# Mutating a nanobody against a Caudoviricetes tail assembly chaperone

Target, the tail assembly chaperone: MLDLAKIAVDPKLSQEGVWAEFWGGRFLLARRGPAYQARLGELYLEKKDLIKSDTKEGTEALMEIYQRSFADTVLLNWEGVSDEGVEIEFSPEAAFKVLSDPRLAELTTFLEQFSLNHSNYREAAEAEVADNVKSTAVS

Starting nanobody (the binder, numbered sequentially along its chain): EVKLVESGGGLVQPGGSLRLSCAASGSISIFDLMGWYRQTPGKQRDLVADILNEVNTLYGDSVKGRFTISRDNTKNTVYLQMNSLKPEDTAVYYCYGHRGLMPGYWGQGTQVTVSS

This is the structural model for those sequences.
Amino acid sequence: MLDLAKIAVDPKLSQEGVWAEFWGGRFLLARRGPAYQARLGELYLEKKDLIKSDTKEGTEALMEIYQRSFADTVLLNWEGVSDEGVEIEFSPEAAFKVLSDPRLAELTTFLEQFSLNHSNYREAAEAEVADNVKSTAVS
Amino acid sequence: EVKLVESGGGLVQPGGSLRLSCAASGSISIFDLMGWYRQTPGKQRDLVADILNEVNTLYGDSVKGRFTISRDNTKNTVYLQMNSLKPEDTAVYYCYGHRGLMPGYWGQGTQVTVSS
């Protein structure tokens, strides 16, 4: 029997984010959803004349709206991220630079897939209560 | 694997019409954006039309008013109705789909030729 409460995402986790780990770095990820889609729509309309153009900049702008929307609404923070040994403090611009670097595609794929997986945004499955003290051994 | 398959290209006289279709297969995912680009030899692909989330559409200036993009998410398919075709519409037309941060997907292309 399907219990809807067990499959429901938690709105607080979706908005405030869940920490994910990748190669020792930690990334705070909101659930990709309505805020991401709304921001994507805003950027698309803002860049429409550039996207329409038959220029290299137009092609790049099309890719950037996805990267910018994710950086603005989904990747909320990180810890333990460095480049050539120099720590990088989180900012939306730093996030955008990481997300737009094609050499880092494995990381960006991980971040996106994590943010789309609803199981990461449910209330923690009730820890299996240690088996109920056995239903009374009748002894 | 996601694949994009175009159909509906061919030869047509000026003033004629064609309807291109592009179906996505392999994945049940709905693309955020689907669209059509075209390319003539020696030029970059340029936008013909695209549609984001069924609400936002863009058209290249040279096709606005003559071409109409639509999509059917139940079939994961995008369509391009091309009316009042001109010789300058002759090109290979590519279907394009994009979802999230992953690289976009391109179809193999279909030739549209408008004879003058």

All structures and binding outcomes described here were predicted by computation, and none was measured.

## H98V

Replacing H98 in the binder's CDR3 with valine decreased predicted affinity. The histidine had packed against target M63 and Y66, and a short, branched valine may have been unable to cover the same surface. The mutant could not be placed reliably on the target, so the starting nanobody remained the working design.

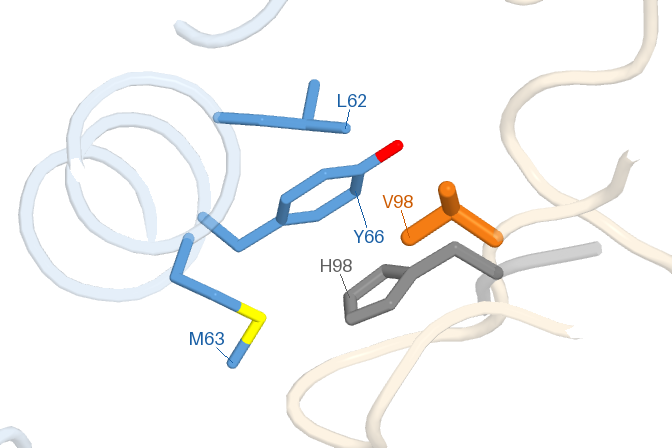
H98V near target L62, M63 and Y66, with the old side chain in gray, the new one in orange and target residues in blue. Only one of the repeated predictions is pictured each time, with dashes for its possible hydrogen bonds; the discussion ignores those that don't recur across predictions.

## L58V and G100E

Together, L58V in CDR2 and G100E in CDR3 were predicted to be severely damaging. Binder L58 had rested against target Y44, K48, I51 and K52, while G100 only grazed target R32, Y36, Y66 and E112. Valine shortened one side chain, and glutamate added bulk and charge where there had been none. No dependable model of the complex emerged, and this mutant alone could not show which mutation was responsible.

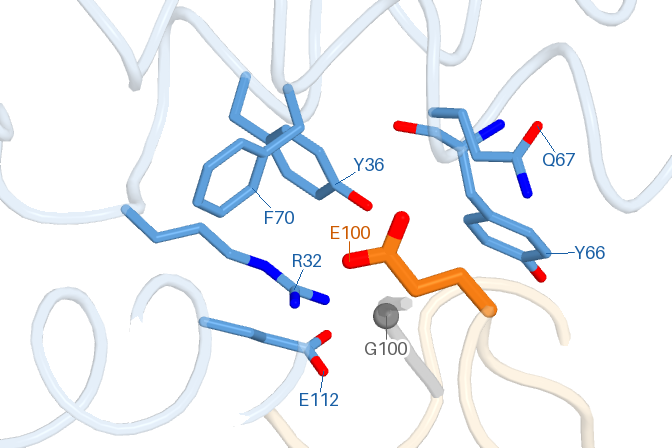
G100E with target R32, Y36, Y66, Q67, F70 and E112.

## D32R

Predicted affinity fell sharply with D32R in CDR1. The binder's aspartate had formed a salt bridge with target R32, hydrogen-bonded to target Q37 and packed against L40 and Y66. The mutant's binding geometry was uncertain, but reversing the charge would be expected to turn that salt bridge into repulsion between arginines.

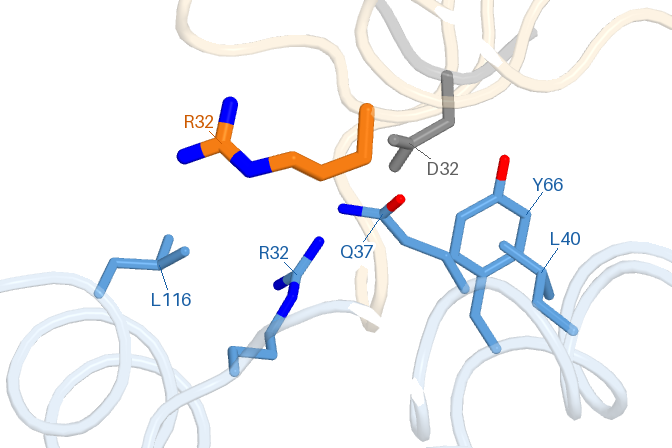
D32R with target R32, Q37, L40, Y66 and L116.

## N56R

The CDR2 mutation N56R was predicted to be damaging. Binder N56 had lain against Y44 and L45, on a target helix. A long, charged arginine probably suited this largely nonpolar patch poorly, although no credible arrangement of the complex was available to confirm that.

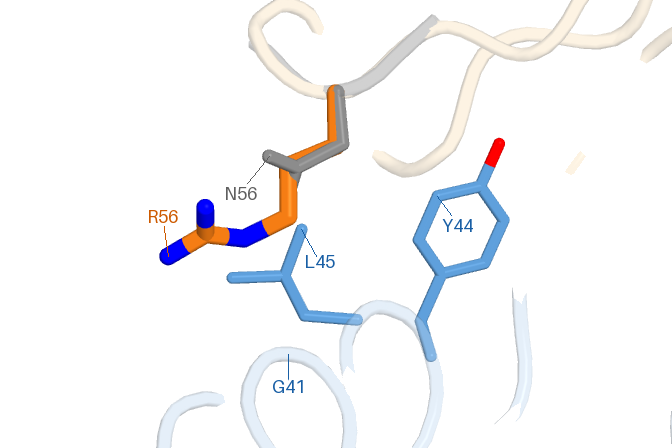
N56R with target G41, Y44 and L45.

## L101P

L101P in CDR3 was predicted to be tolerated, leaving affinity about the same. The leucine had packed against target Y66, Q67, F70 and E112, with a backbone hydrogen bond to E112. Proline, which has no backbone NH to donate, lost that bond and the Y66 contact, but made a backbone hydrogen bond to target Q67 and reached T108.

Elsewhere, binder D32 gained a hydrogen bond to target Y36, binder L33 shifted from target L62 to Y66, and binder M102 met target T108. Binder R99 no longer lay close to the like charge of target R32. Gains and losses apparently balanced, and the working design kept its leucine.

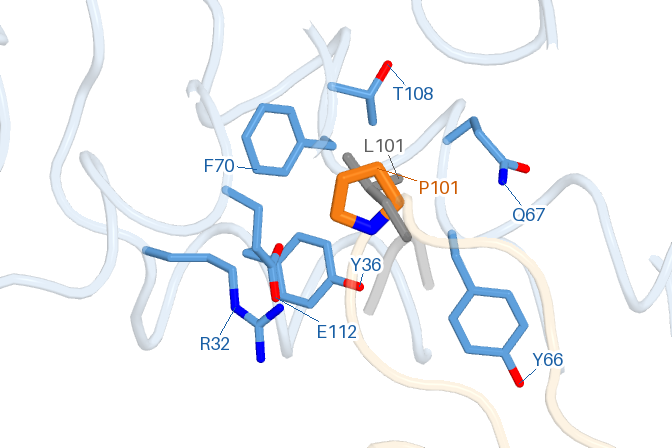
L101P with target R32, Y36, Y66, Q67, F70, T108 and E112.

## L33F and Y59F

Combining L33F in CDR1 with Y59F in CDR2 greatly decreased predicted affinity. Binder L33 had packed against target Y44 and L62, whereas Y59 only brushed target K52. A phenyl ring might have crowded position 33, or the hydroxyl of Y59 might have mattered within the nanobody. With no reliable structure and both mutations present, neither could be singled out.

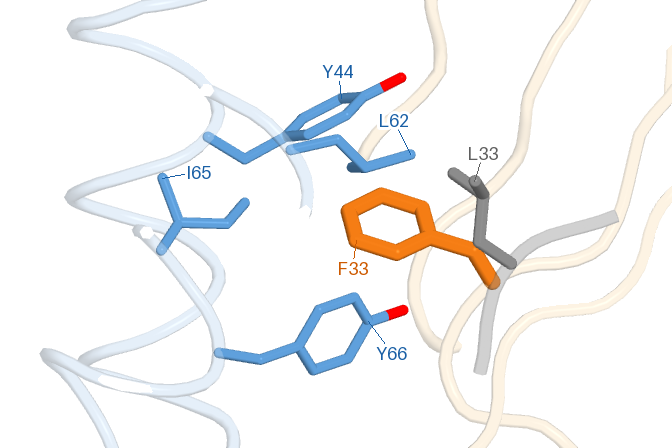
L33F with target Y44, L62, I65 and Y66.

## G100E

On its own, G100E was again predicted to be highly damaging, so it was sufficient to explain the earlier double mutant's outcome; the effect of L58V remained unknown. The complex could not be modelled with certainty. Binder G100 had made only glancing contacts, but glutamate may have crowded the space by target R32, Y36 and Y66, repelled target E112, or disfavored a loop shape that glycine allowed.

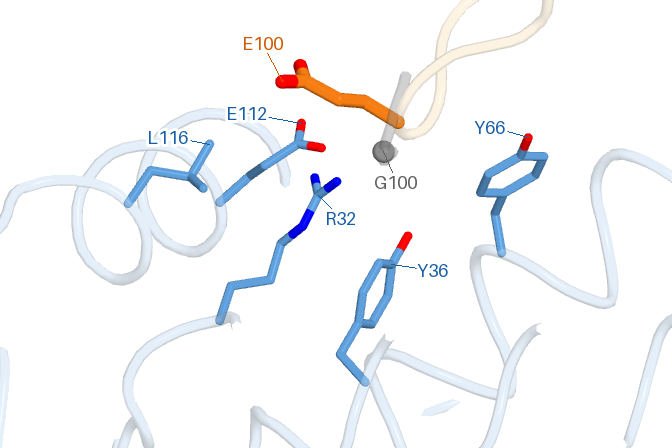
G100E with target R32, Y36, Y66, E112 and L116.

## L52Y

A large decrease in predicted affinity followed L52Y in CDR2. The binder's leucine had packed against target L40 and Y44, a good match for a nonpolar side chain of moderate size. Tyrosine's rigid ring and hydroxyl were plausibly too much for that space, though the mutant's position on the target was unresolved.

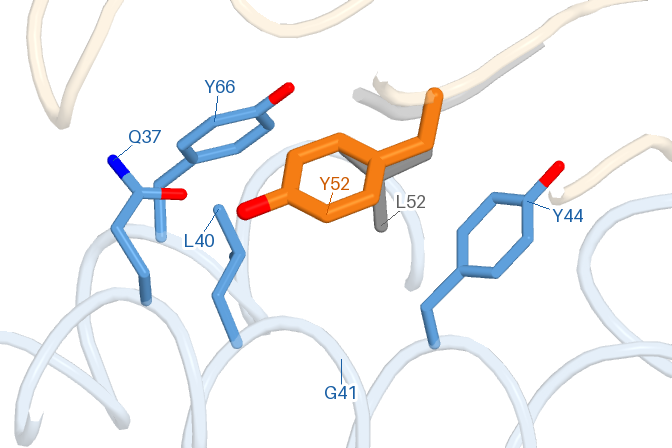
L52Y, laid onto the earlier design's pose, with target Q37, L40, G41, Y44 and Y66.

## L101Y

Tyrosine at binder position 101, L101Y, was predicted to be very damaging. The mutant gave no trustworthy complex. Both leucine and proline had fitted against target Q67, F70 and E112, which suggested that this site accepted compact nonpolar residues more readily than a large aromatic one.

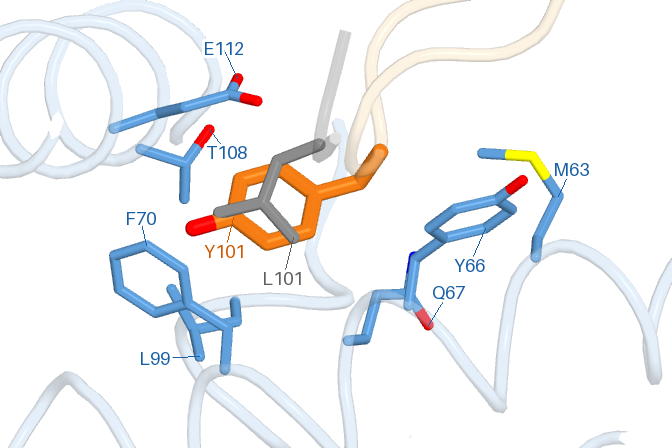
L101Y with target M63, Y66, Q67, F70, L99, T108 and E112.

## D32N and L58I

Predicted affinity decreased when D32N was paired with L58I. Binder N32 still packed against target L40 and Y66, but the salt bridge to target R32 became a hydrogen bond, and the bond to Q37 disappeared. Binder I58 kept target Y44 while losing K48, I51 and K52. Either set of losses could have explained the outcome. Binder L101 gained contact with target T108 and binder R99 was no longer near target R32, but these changes evidently did not compensate.

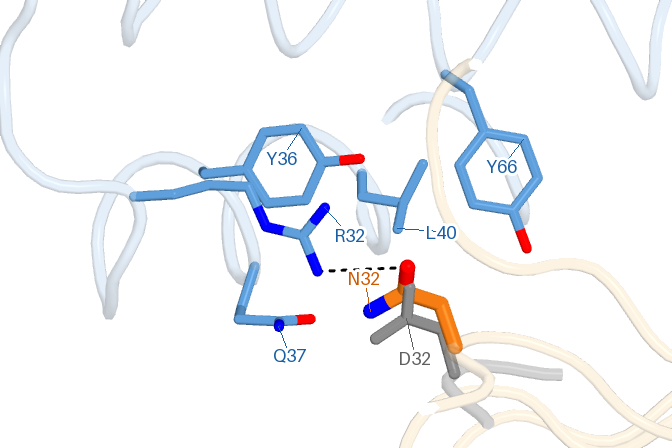
D32N with target R32, Y36, Q37, L40 and Y66.

## L58N

L58N was predicted to be advantageous, and the mutant became the working design. Leucine had offered only packing, against target Y44, K48, I51 and K52. Asparagine kept the packing on the lysines, hydrogen-bonded to the backbone of target K48, and bonded through its own backbone to target Y44. New backbone hydrogen bonds also ran from binder T57 to target K48 and from binder H98 to target Y66. A small amide probably suited this lysine-rich end of the helix because it could make polar contacts that leucine, isoleucine and valine side chains could not.

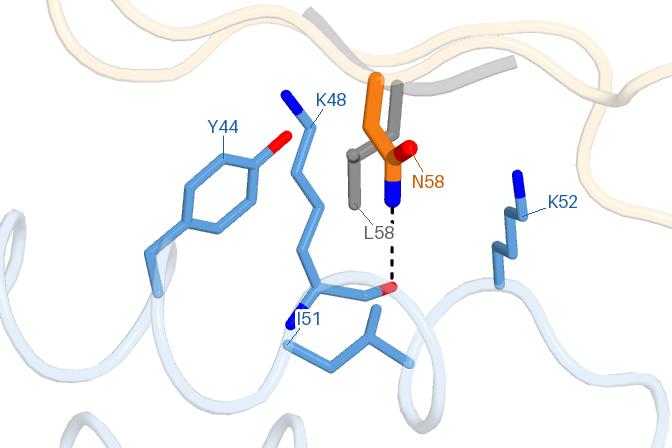
L58N with target Y44, K48, I51 and K52.

## H98V with N58 in place

In the new working design, H98V decreased predicted affinity steeply. Binder H98 had packed against target M63 and Y66 and now also made a backbone hydrogen bond to Y66. Valine once more left the complex poorly defined. Its cost in both backgrounds suggested that histidine's ring helped to seat CDR3.

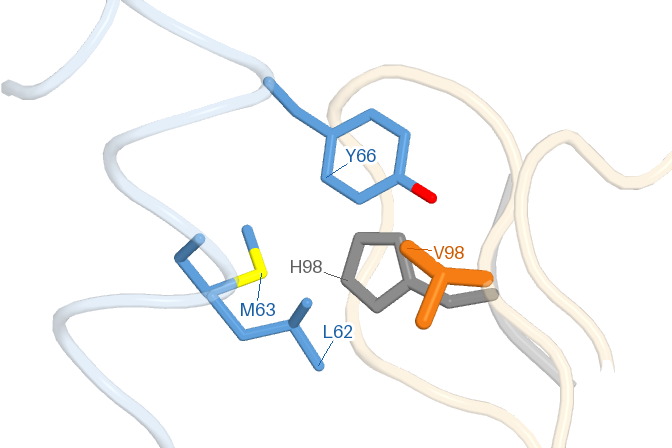
H98V with target L62, M63 and Y66.

## Y59L

Y59L was predicted to be damaging and was not kept. Tyrosine and leucine alike made only marginal contact with target K52, so local contacts did not explain the result. The backbone hydrogen bond from binder H98 to target Y66 was lost, hinting at an indirect effect on how the nanobody sat.

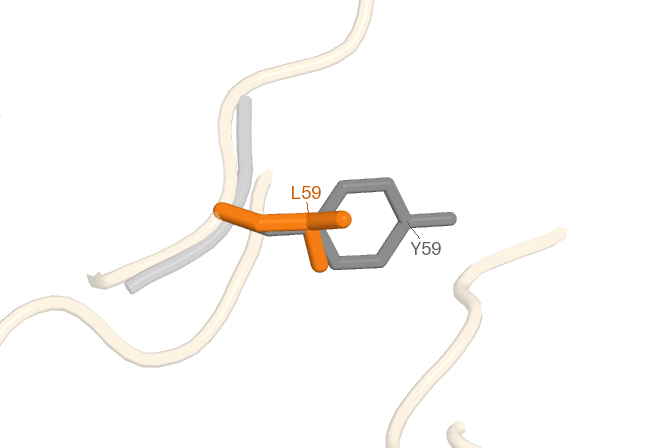
Y59L, with no target residue close enough to be drawn.

## N56L

Predicted affinity increased with N56L, which joined N58 in the working design. Like asparagine, leucine packed against target Y44 and L45, but it also reached target G41 and made a backbone hydrogen bond to Y44. Binder L33 lost its contact with target L62. Glycine leaves an opening on a helix surface, and a nonpolar leucine probably covered it better than the polar asparagine or the charged arginine.

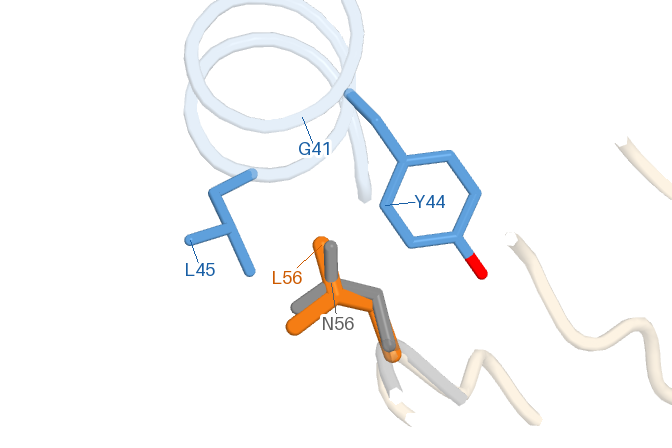
N56L with target G41, Y44 and L45.

## R99L and M102L

The CDR3 pair R99L and M102L was predicted to be advantageous and was carried forward. Binder R99 had sat near the like charge of target R32, whereas leucine was neutral and only skimmed target R32 and L116. Binder M102 had scarcely reached target M63, T109 and E112, whereas leucine packed against T109 and E112. Packing was lost between binder D46 and target D54, and between binder L101 and target Y66. Relief of repulsion and closer packing were both plausible causes, but neither mutation was tested alone.

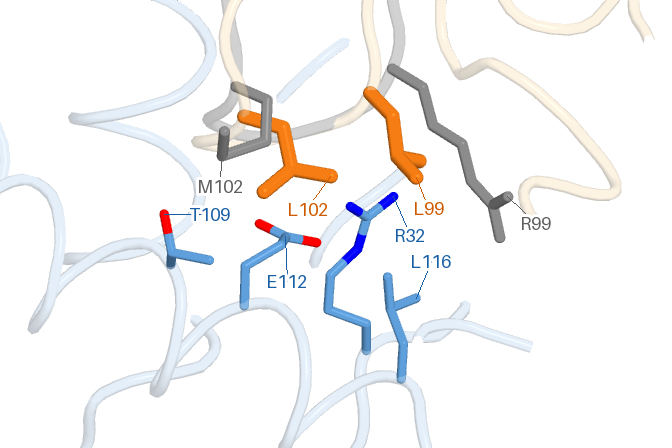
R99L and M102L with target R32, T109, E112 and L116.

## The design with N56L, L58N, R99L and M102L

This mutant was the best overall, with a confidently modelled interface and much higher predicted affinity than the starting nanobody.

Final sequence: EVKLVESGGGLVQPGGSLRLSCAASGSISIFDLMGWYRQTPGKQRDLVADILNEVLTNYGDSVKGRFTISRDNTKNTVYLQMNSLKPEDTAVYYCYGHLGLLPGYWGQGTQVTVSS

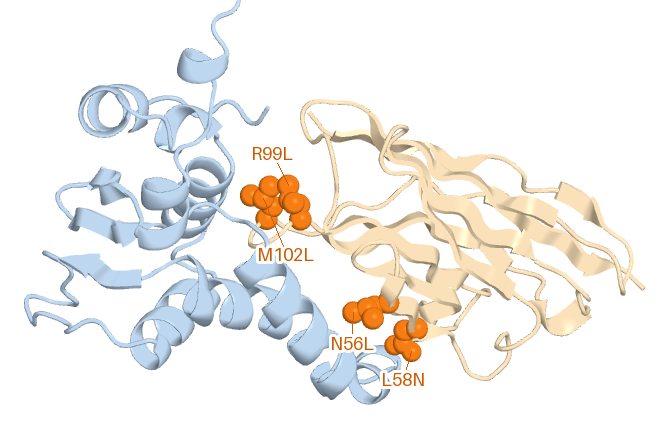
The whole final complex, with the target in pale blue, the binder in pale orange and side chains that differ from the start as orange spheres.

## What the predictions favored

Target Y44 was a hub of the modelled interface, contacted by binder L33, D50, L52, L56 and N58. Along its helix, the predictions favored leucine at binder positions 52 and 56, and a small hydrogen-bonding amide at 58 beside target K48 and K52. Charge pairs flanked this patch: binder D32 with target R32, and binder D61, never mutated, with target K52.

In CDR3, they favored histidine at 98 against target M63 and Y66, glycine at 100, and compact leucine or proline at 101 against target Q67 and F70. Leucines at 99 and 102 were favored as a pair, and tyrosine was preferred to leucine at 59 despite its slight contact.

The binder changes they argued against were arginine at 32 or 56, valine at 98, glutamate at 100 and tyrosine at 52 or 101, along with the combinations L33F with Y59F and D32N with L58I.